Side-chain substitutions in a minibinder designed against a cork oak chitinase

Target, a class V chitinase from Quercus suber: MENNLDWITVMAFDIGAPTWKPNLTEAPAALYNPFSEVSGDSEISSWIRAGFPARKIVFGLPYYGYAWKLKDANNHGFLAPANGADITADGALGYTHIRNRIIGQGGAITAFNYTFASDYCYNGTTWVGYDDVKSILAKILYAKGKGLLGYFTWRVGLDDNWTLSKTV

Starting binder, 69 residues: QHVSIPIPVMDKDPKKAVEKAKKQLEEGLEEHKDEISEETAKKVKELFDKHFVKILKRNPRLRVQLHFR

Computed backbone of the complex, before any changes:
Amino acid sequence: MENNLDWITVMAFDIGAPTWKPNLTEAPAALYNPFSEVSGDSEISSWIRAGFPARKIVFGLPYYGYAWKLKDANNHGFLAPANGADITADGALGYTHIRNRIIGQGGAITAFNYTFASDYCYNGTTWVGYDDVKSILAKILYAKGKGLLGYFTWRVGLDDNWTLSKTV
Amino acid sequence: QHVSIPIPVMDKDPKKAVEKAKKQLEEGLEEHKDEISEETAKKVKELFDKHFVKILKRNPRLRVQLHFR
């Protein structure tokens, strides 16, 4: 008879973006961030600390990233000086675009930062923070360790139609 | 059968984040009033007051989506 709240999806992405911080590269969906109070871990932990059941939390994983234009092509890590968004007006790029056009056809170099548990890629002055195999695996293992319900991937431009993935 | 209500709050000011989240919740519950019972809507509003407000004051960029069966 009664519809109840079954679970929540915590959308711990778009935390960093060129629209938020145009002058420094960031991990847009950092699992951890020792330089900020907002990260995937801080968002999930806030719900659990408030007493919300971990088994009713789904960890939202982004299927997209953000591009910054670097000030210096040779300074291409996280927190590197930048001059706003690259490629698109707000820098947003779908995962398939990043993998096939930026990395595959474009030849961007991929890398992973262990402090933020976050993937990025770069070519010349184009720098892209996004989620890929290593960061997604880190978040899946995080979800299992916290006893979360599961994880769910978000695509750019999708509002409400997704497939729920449970942690096995 | 599956109903979801997004709470896409994006604000640096904790007071504005709480106000926006409350408005978005109320609009979503009204939009789905034929699918979500008054009793369930009352429980979700209590969840908001008990948990969301405290969390949003600490993390005003919090975004969640509520799922109902």

The site comprised a target strand around Trp7 and Thr9, the loop from Met11 to Ile15 that follows it, and a helix carrying Glu43, Ser46, Trp47, Arg49 and Ala50. The binder's C-terminal strand paired with the target strand through backbone hydrogen bonds, while its second helix lay against the target helix. Nothing was tested at the bench, so all structures and binding effects described here are model predictions.

The first mutant combined histidine 51 to tyrosine, in the binder's second helix, with asparagine 59 to leucine, in the following loop. It was a far better predicted binder than the starting design. His51 had hydrogen-bonded to the backbone of target Ala50, whereas Tyr51 lay against target Trp47, Ala50, Gly51 and Phe52 and hydrogen-bonded to Glu2. Leu59 traded a hydrogen bond with target Ser46 for packing against Glu37, Ser42 and Glu43. Both plausibly buried more nonpolar surface, though their contributions could not be separated. This mutant became the current lead.

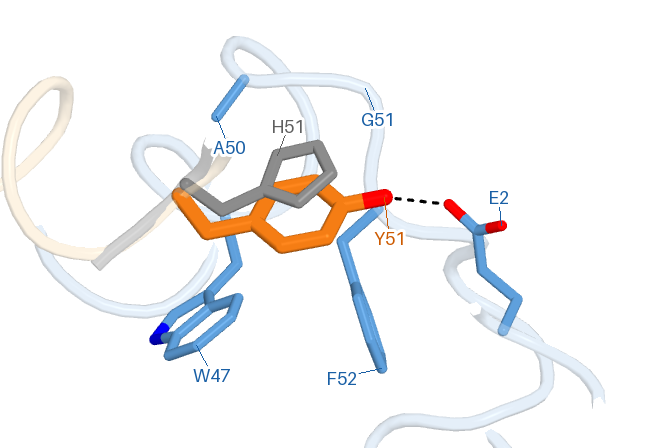
Histidine 51 to tyrosine near target Glu2, Trp47, Ala50, Gly51 and Phe52, with the old side chain in gray, the new one in orange and target residues in blue. Dashes in these pictures mark polar contacts in a single prediction; the description keeps to bonds found in a majority of the models.

Changing leucine 62 to phenylalanine, in the binder's C-terminal strand, gave a far poorer predicted binder than the current lead. Both side chains touched target Trp47, so the ring added no new partner, and binder Leu59 lost contact with target Glu37. The space beside Trp47 may be too tight for a rigid aromatic group.

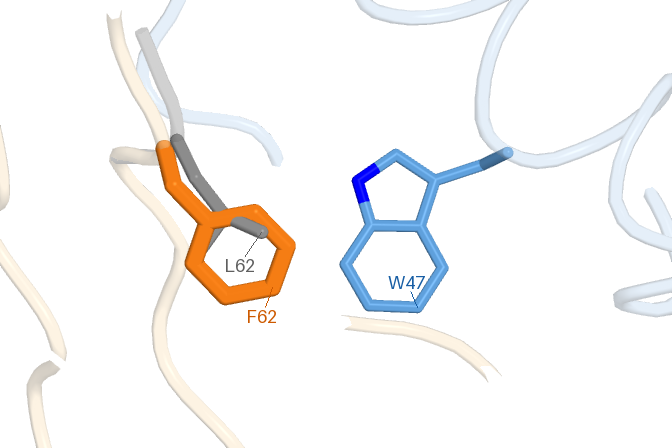
Leucine 62 to phenylalanine beside target Trp47.

The mutant carrying isoleucine 55 to phenylalanine, in the second helix, was also a far poorer predicted binder. Ile55 had rested against target Ser46 and Trp47. The mutant could not be placed reliably on the target, so its contacts are unknown, although a ring could well be too bulky where the helices meet.

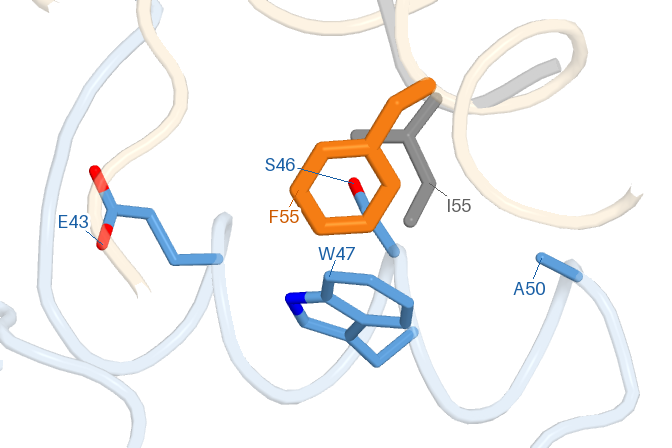
Isoleucine 55 to phenylalanine near target Glu43, Ser46, Trp47 and Ala50.

Substituting arginine 61 to histidine, at the start of the C-terminal strand, produced a far poorer predicted binder. Arg61 had hydrogen-bonded to the backbone of target Met11, Phe13 and Asp14, formed a salt bridge with Glu43, and touched Ile15 and Val38. His61 kept only the Val38 contact and a hydrogen bond to Glu43. Histidine, shorter and mostly uncharged, apparently could not link the target's loop and helix as arginine did.

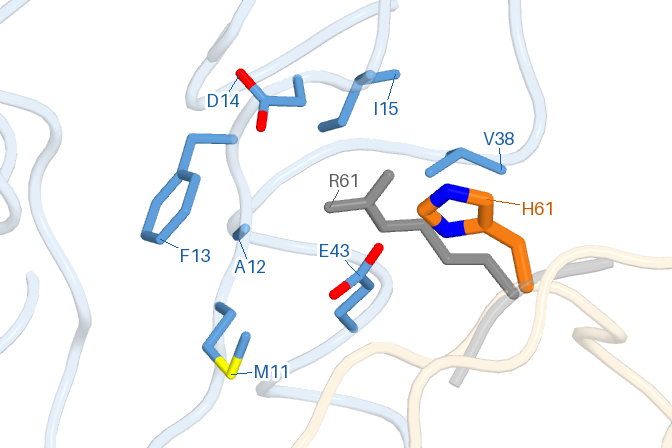
Arginine 61 to histidine among target Met11, Phe13, Asp14, Val38 and Glu43.

Arginine 61 to methionine, paired with phenylalanine 68 to methionine near the end of the same strand, made a poorer predicted binder. Met61 touched target Val38 but made none of arginine's polar interactions, while Met68 preserved the contact with target Leu5. The loss of the guanidinium group was the likelier cause, though the paired substitutions left this unproven.

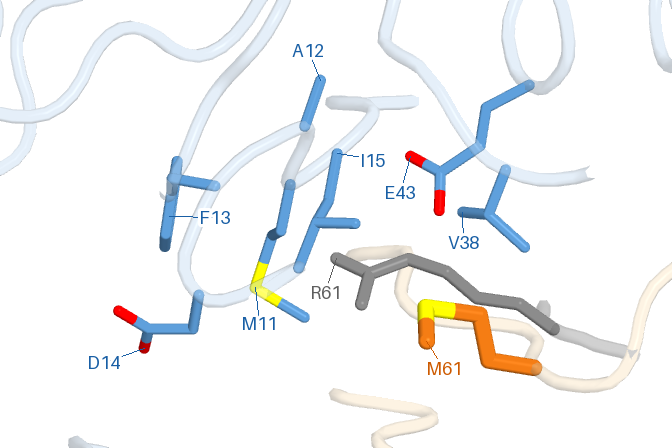
Arginine 61 to methionine among target Met11, Phe13, Asp14, Val38 and Glu43.

With histidine 67 to valine, in the C-terminal strand, predicted binding was essentially unchanged, and the current lead was retained. Val67 lost the side-chain hydrogen bonds to target Trp7 and Thr9 and the contact with Ile8. It still leaned on Trp7 and kept the backbone hydrogen bonds to Asp6 and Trp7. Strand pairing, which valine supports well, seemed to matter more here than the imidazole.

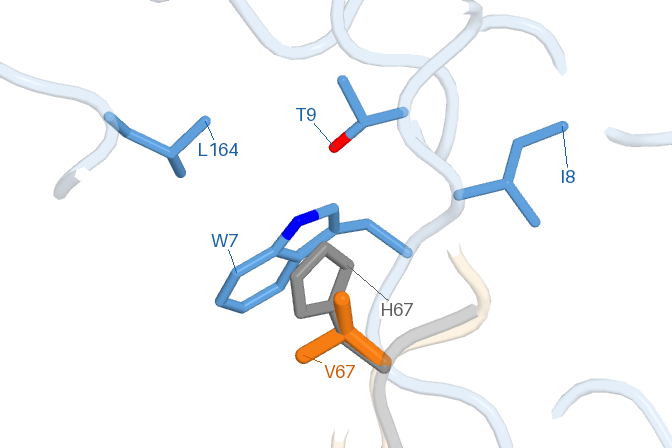
Histidine 67 to valine beside target Trp7, Ile8 and Thr9.

A far poorer predicted binder resulted from isoleucine 55 to methionine. Met55 still touched target Ser46 and Trp47. Elsewhere, binder Lys50 lost a salt bridge with target Glu2, and binder Thr40 gained a hydrogen bond to target Asn4. These changes did not readily explain so large a decline, but a flexible chain may fill the space less snugly than branched isoleucine.

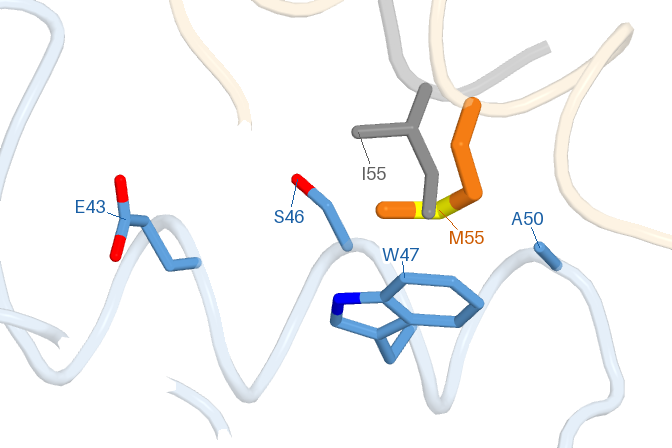
Isoleucine 55 to methionine near target Glu43, Ser46, Trp47 and Ala50.

Changing arginine 58 to glutamate, at the end of the second helix, yielded a better predicted binder. Arg58 had placed a positive charge close to target Arg49, and Glu58 replaced that likely repulsion with a salt bridge. Binder Phe48 also gained contacts with target Leu5, Ile8 and Trp47, although the salt bridge from binder Lys50 to target Glu2 was lost. Charge complementarity was the simplest explanation, and the substitution was carried into the current lead.

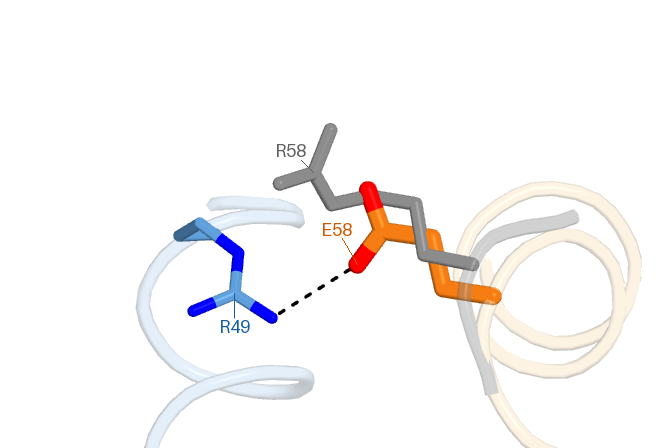
Arginine 58 to glutamate opposite target Arg49.

The mutant combining leucine 47 to phenylalanine, in the second helix, with phenylalanine 68 to glutamate was a far poorer predicted binder. Leu47 had touched target Met1, whereas the new ring reached target Asn3, Leu5, Ile8, Trp47 and Phe52. However, the binder settled in a different position, and its Phe48 lost contact with target Leu5 and Ile8. Glu68 remained against target Leu5, putting a charge beside a nonpolar group. Crowding by the ring, the misplaced charge or both could have been responsible.

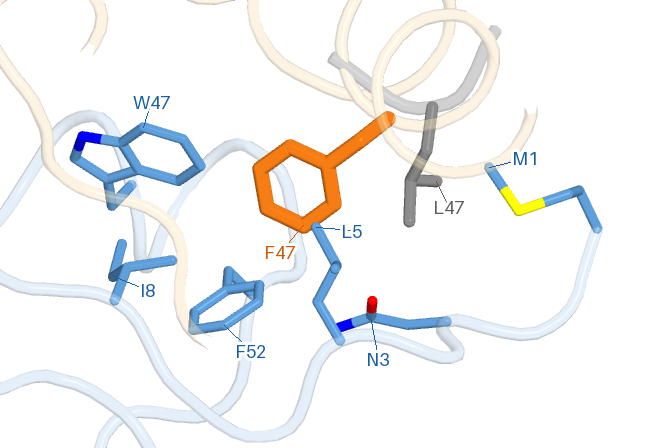
Leucine 47 to phenylalanine near target Met1, Leu5, Ile8, Trp47 and Phe52, with the old binder overlaid on the new pose.

Isoleucine 55 to proline gave a far poorer predicted binder. Pro55 only grazed target Ser46 and Ala50, no longer met Trp47, and the binder moved on the target. Proline lacks the amide hydrogen needed for helical hydrogen bonding and may have distorted the helix. Together with the phenylalanine and methionine mutants, this suggested that position 55 depends on isoleucine's particular shape.

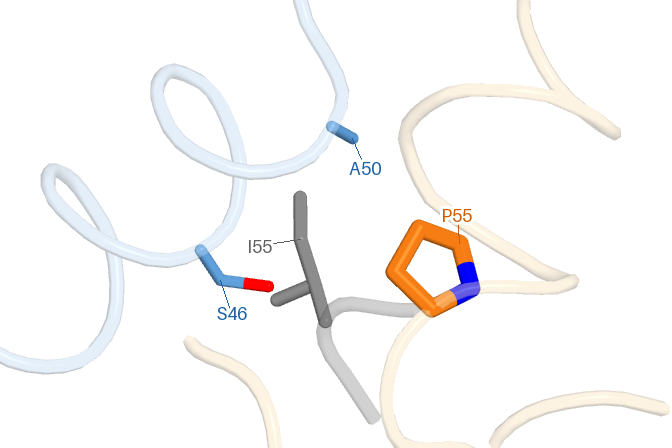
Isoleucine 55 to proline near target Ser46 and Ala50, with the old binder overlaid on the new pose.

Enlarging tyrosine 51 to tryptophan made a poorer predicted binder. Trp51 kept the contacts with target Trp47, Ala50 and Phe52 but lost the one that Tyr51 made with Met1 in the current lead. Binder Val64 also lost contact with target Ile8. The larger ring system found no new partners and may have fitted this patch less well.

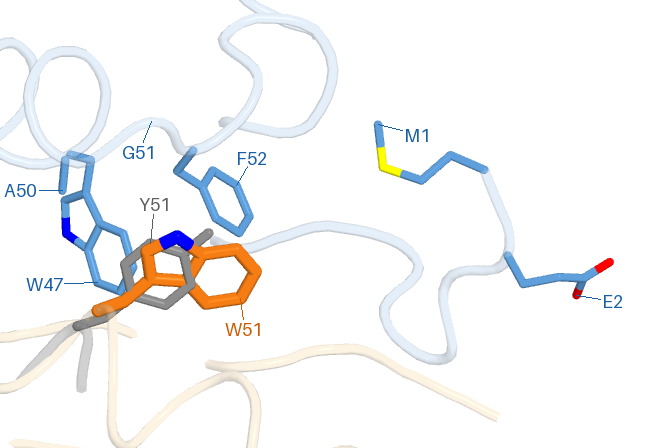
Tyrosine 51 to tryptophan near target Met1, Trp47, Ala50 and Phe52.

The substitution of methionine 10 to arginine, in the binder's first strand, gave a better predicted binder. In the current lead, Met10 only brushed target Asp14 and Ser165. Arg10 hydrogen-bonded to the backbone of Asp14 and lay against target Trp20, a setting that suits a long side chain with a hydrogen-bond donor at its tip. Binder Arg69 also gained backbone pairing with target Asn4. This mutant became the current lead.

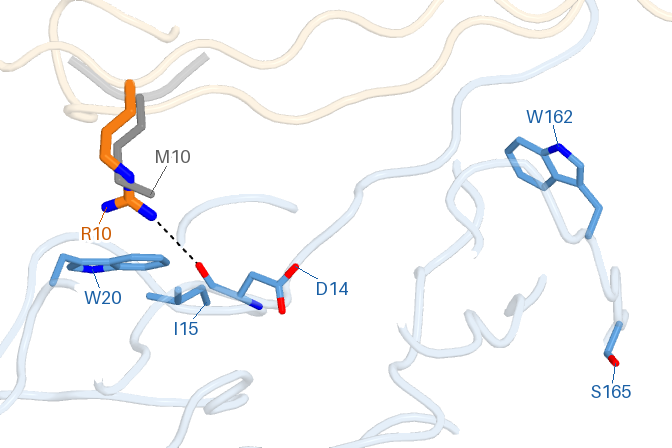
Methionine 10 to arginine near target Asp14, Trp20 and Ser165.

Changing the binder's phenylalanine 52 to leucine, in the second helix, produced a poorer predicted binder. The ring had touched target Trp47 only lightly, and leucine made no persistent contact with the target. Binder Phe48 also lost its contacts with target Leu5 and Ile8, so the ring may have served mainly to support neighbouring binder side chains.

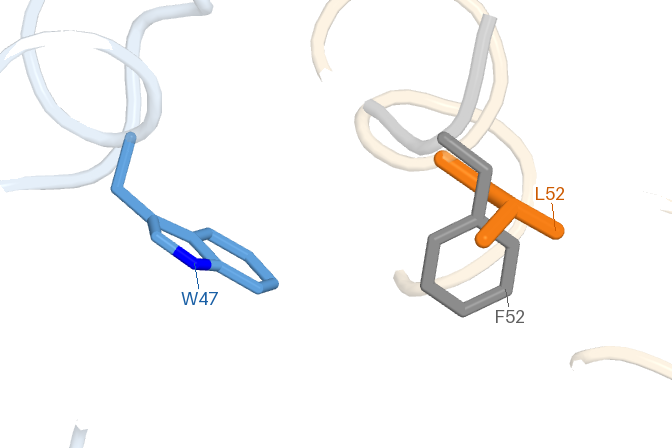
Binder phenylalanine 52 to leucine near target Trp47.

The mutant with valine 64 to threonine, in the C-terminal strand, was likewise a poorer predicted binder. Thr64 touched target Ile8 and Trp47 just as valine had, while binder Phe48 again lost contact with target Leu5 and Ile8. The two side chains are similar in shape, so the likely cost was placing a hydroxyl group in nonpolar surroundings.

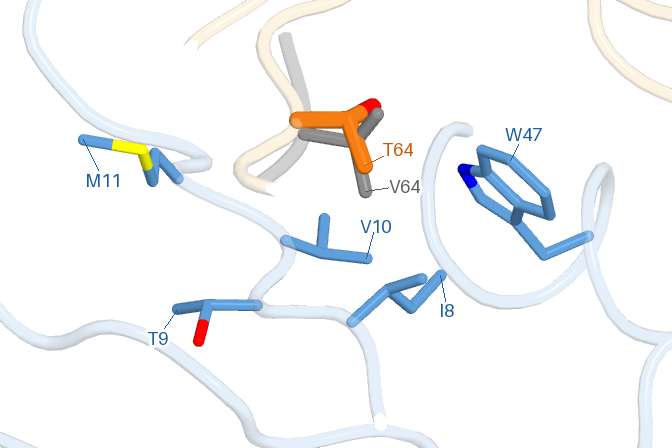
Valine 64 to threonine near target Ile8, Val10 and Trp47.

Glutamate 35 to valine, in the binder's first helix, left predicted binding about the same and was not adopted. Glu35 had made a backbone hydrogen bond to target Asn3, whereas Val35 had no lasting contact. That peripheral bond appeared to contribute little.

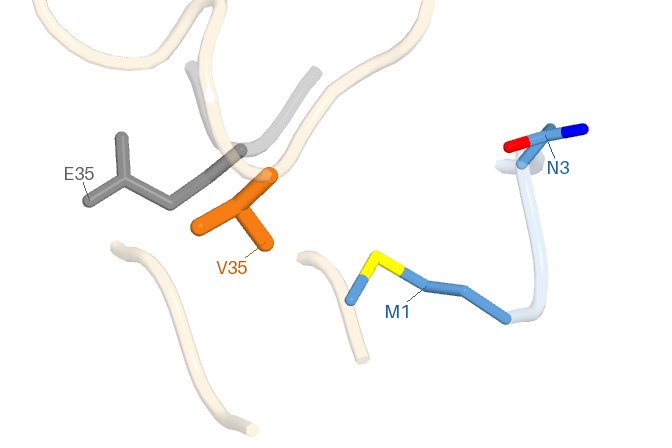
Glutamate 35 to valine near target Met1 and Asn3.

With lysine 43 to leucine, in the second helix, the mutant was neither a better nor a poorer predicted binder and was set aside. Neither side chain engaged the target consistently in this setting, so leucine's nonpolar surface presumably had nothing to cover. The contact between binder Arg10 and target Trp20 disappeared without evident cost.

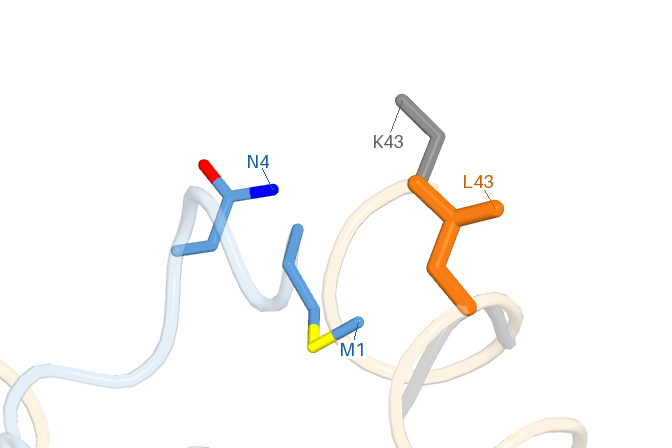
Lysine 43 to leucine near target Met1 and Asn4.

Phenylalanine 48 to methionine, in the same helix, gave a comparable predicted binder and was not kept. Phe48 had touched target Leu5, Ile8, Trp47 and Phe52, whereas Met48 reached only Trp47. New contacts from binder Val44 to target Asn4 and from binder Leu47 to target Leu5 may have compensated. The result also cautioned against blaming earlier declines solely on lost Phe48 contacts.

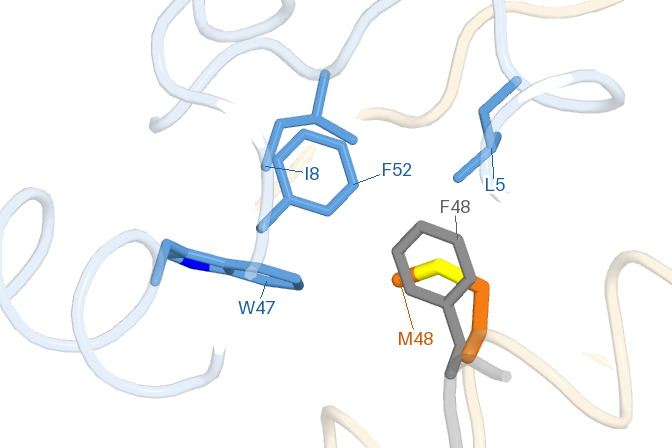
Phenylalanine 48 to methionine near target Leu5, Ile8, Trp47 and Phe52.

The best design overall carried methionine 10 to arginine, histidine 51 to tyrosine, arginine 58 to glutamate and asparagine 59 to leucine. It was a far better predicted binder than the starting design, and its interface was modelled with confidence.

Final binder: QHVSIPIPVRDKDPKKAVEKAKKQLEEGLEEHKDEISEETAKKVKELFDKYFVKILKELPRLRVQLHFR

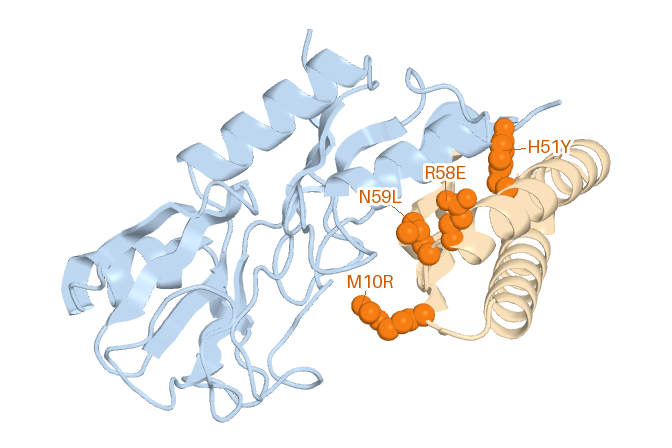
The whole final complex, with the target in pale blue, the binder in pale orange and side chains that differ from the start as orange spheres.

The predictions favored a binder that paired its C-terminal strand with the target strand and covered target Trp47 with closely fitting, largely nonpolar side chains. On the binder, these were Tyr51, Ile55, Leu62 and Val64, apparently supported by Phe52, with Leu59 nearby against the target helix. The preferred polar groups were Arg61 between the target's Met11 to Asp14 backbone and Glu43, Glu58 opposite target Arg49, and Arg10 beside target Asp14 and Trp20. Binder Arg63 also bonded to the target loop but was never varied, while positions 35, 43, 48 and 67 tolerated the substitutions tried. The predictions disfavored larger rings at binder positions 51, 55 and 62, methionine or proline at 55, leucine at 52, a hydroxyl at 64, loss of arginine at 61, and a positive charge facing target Arg49.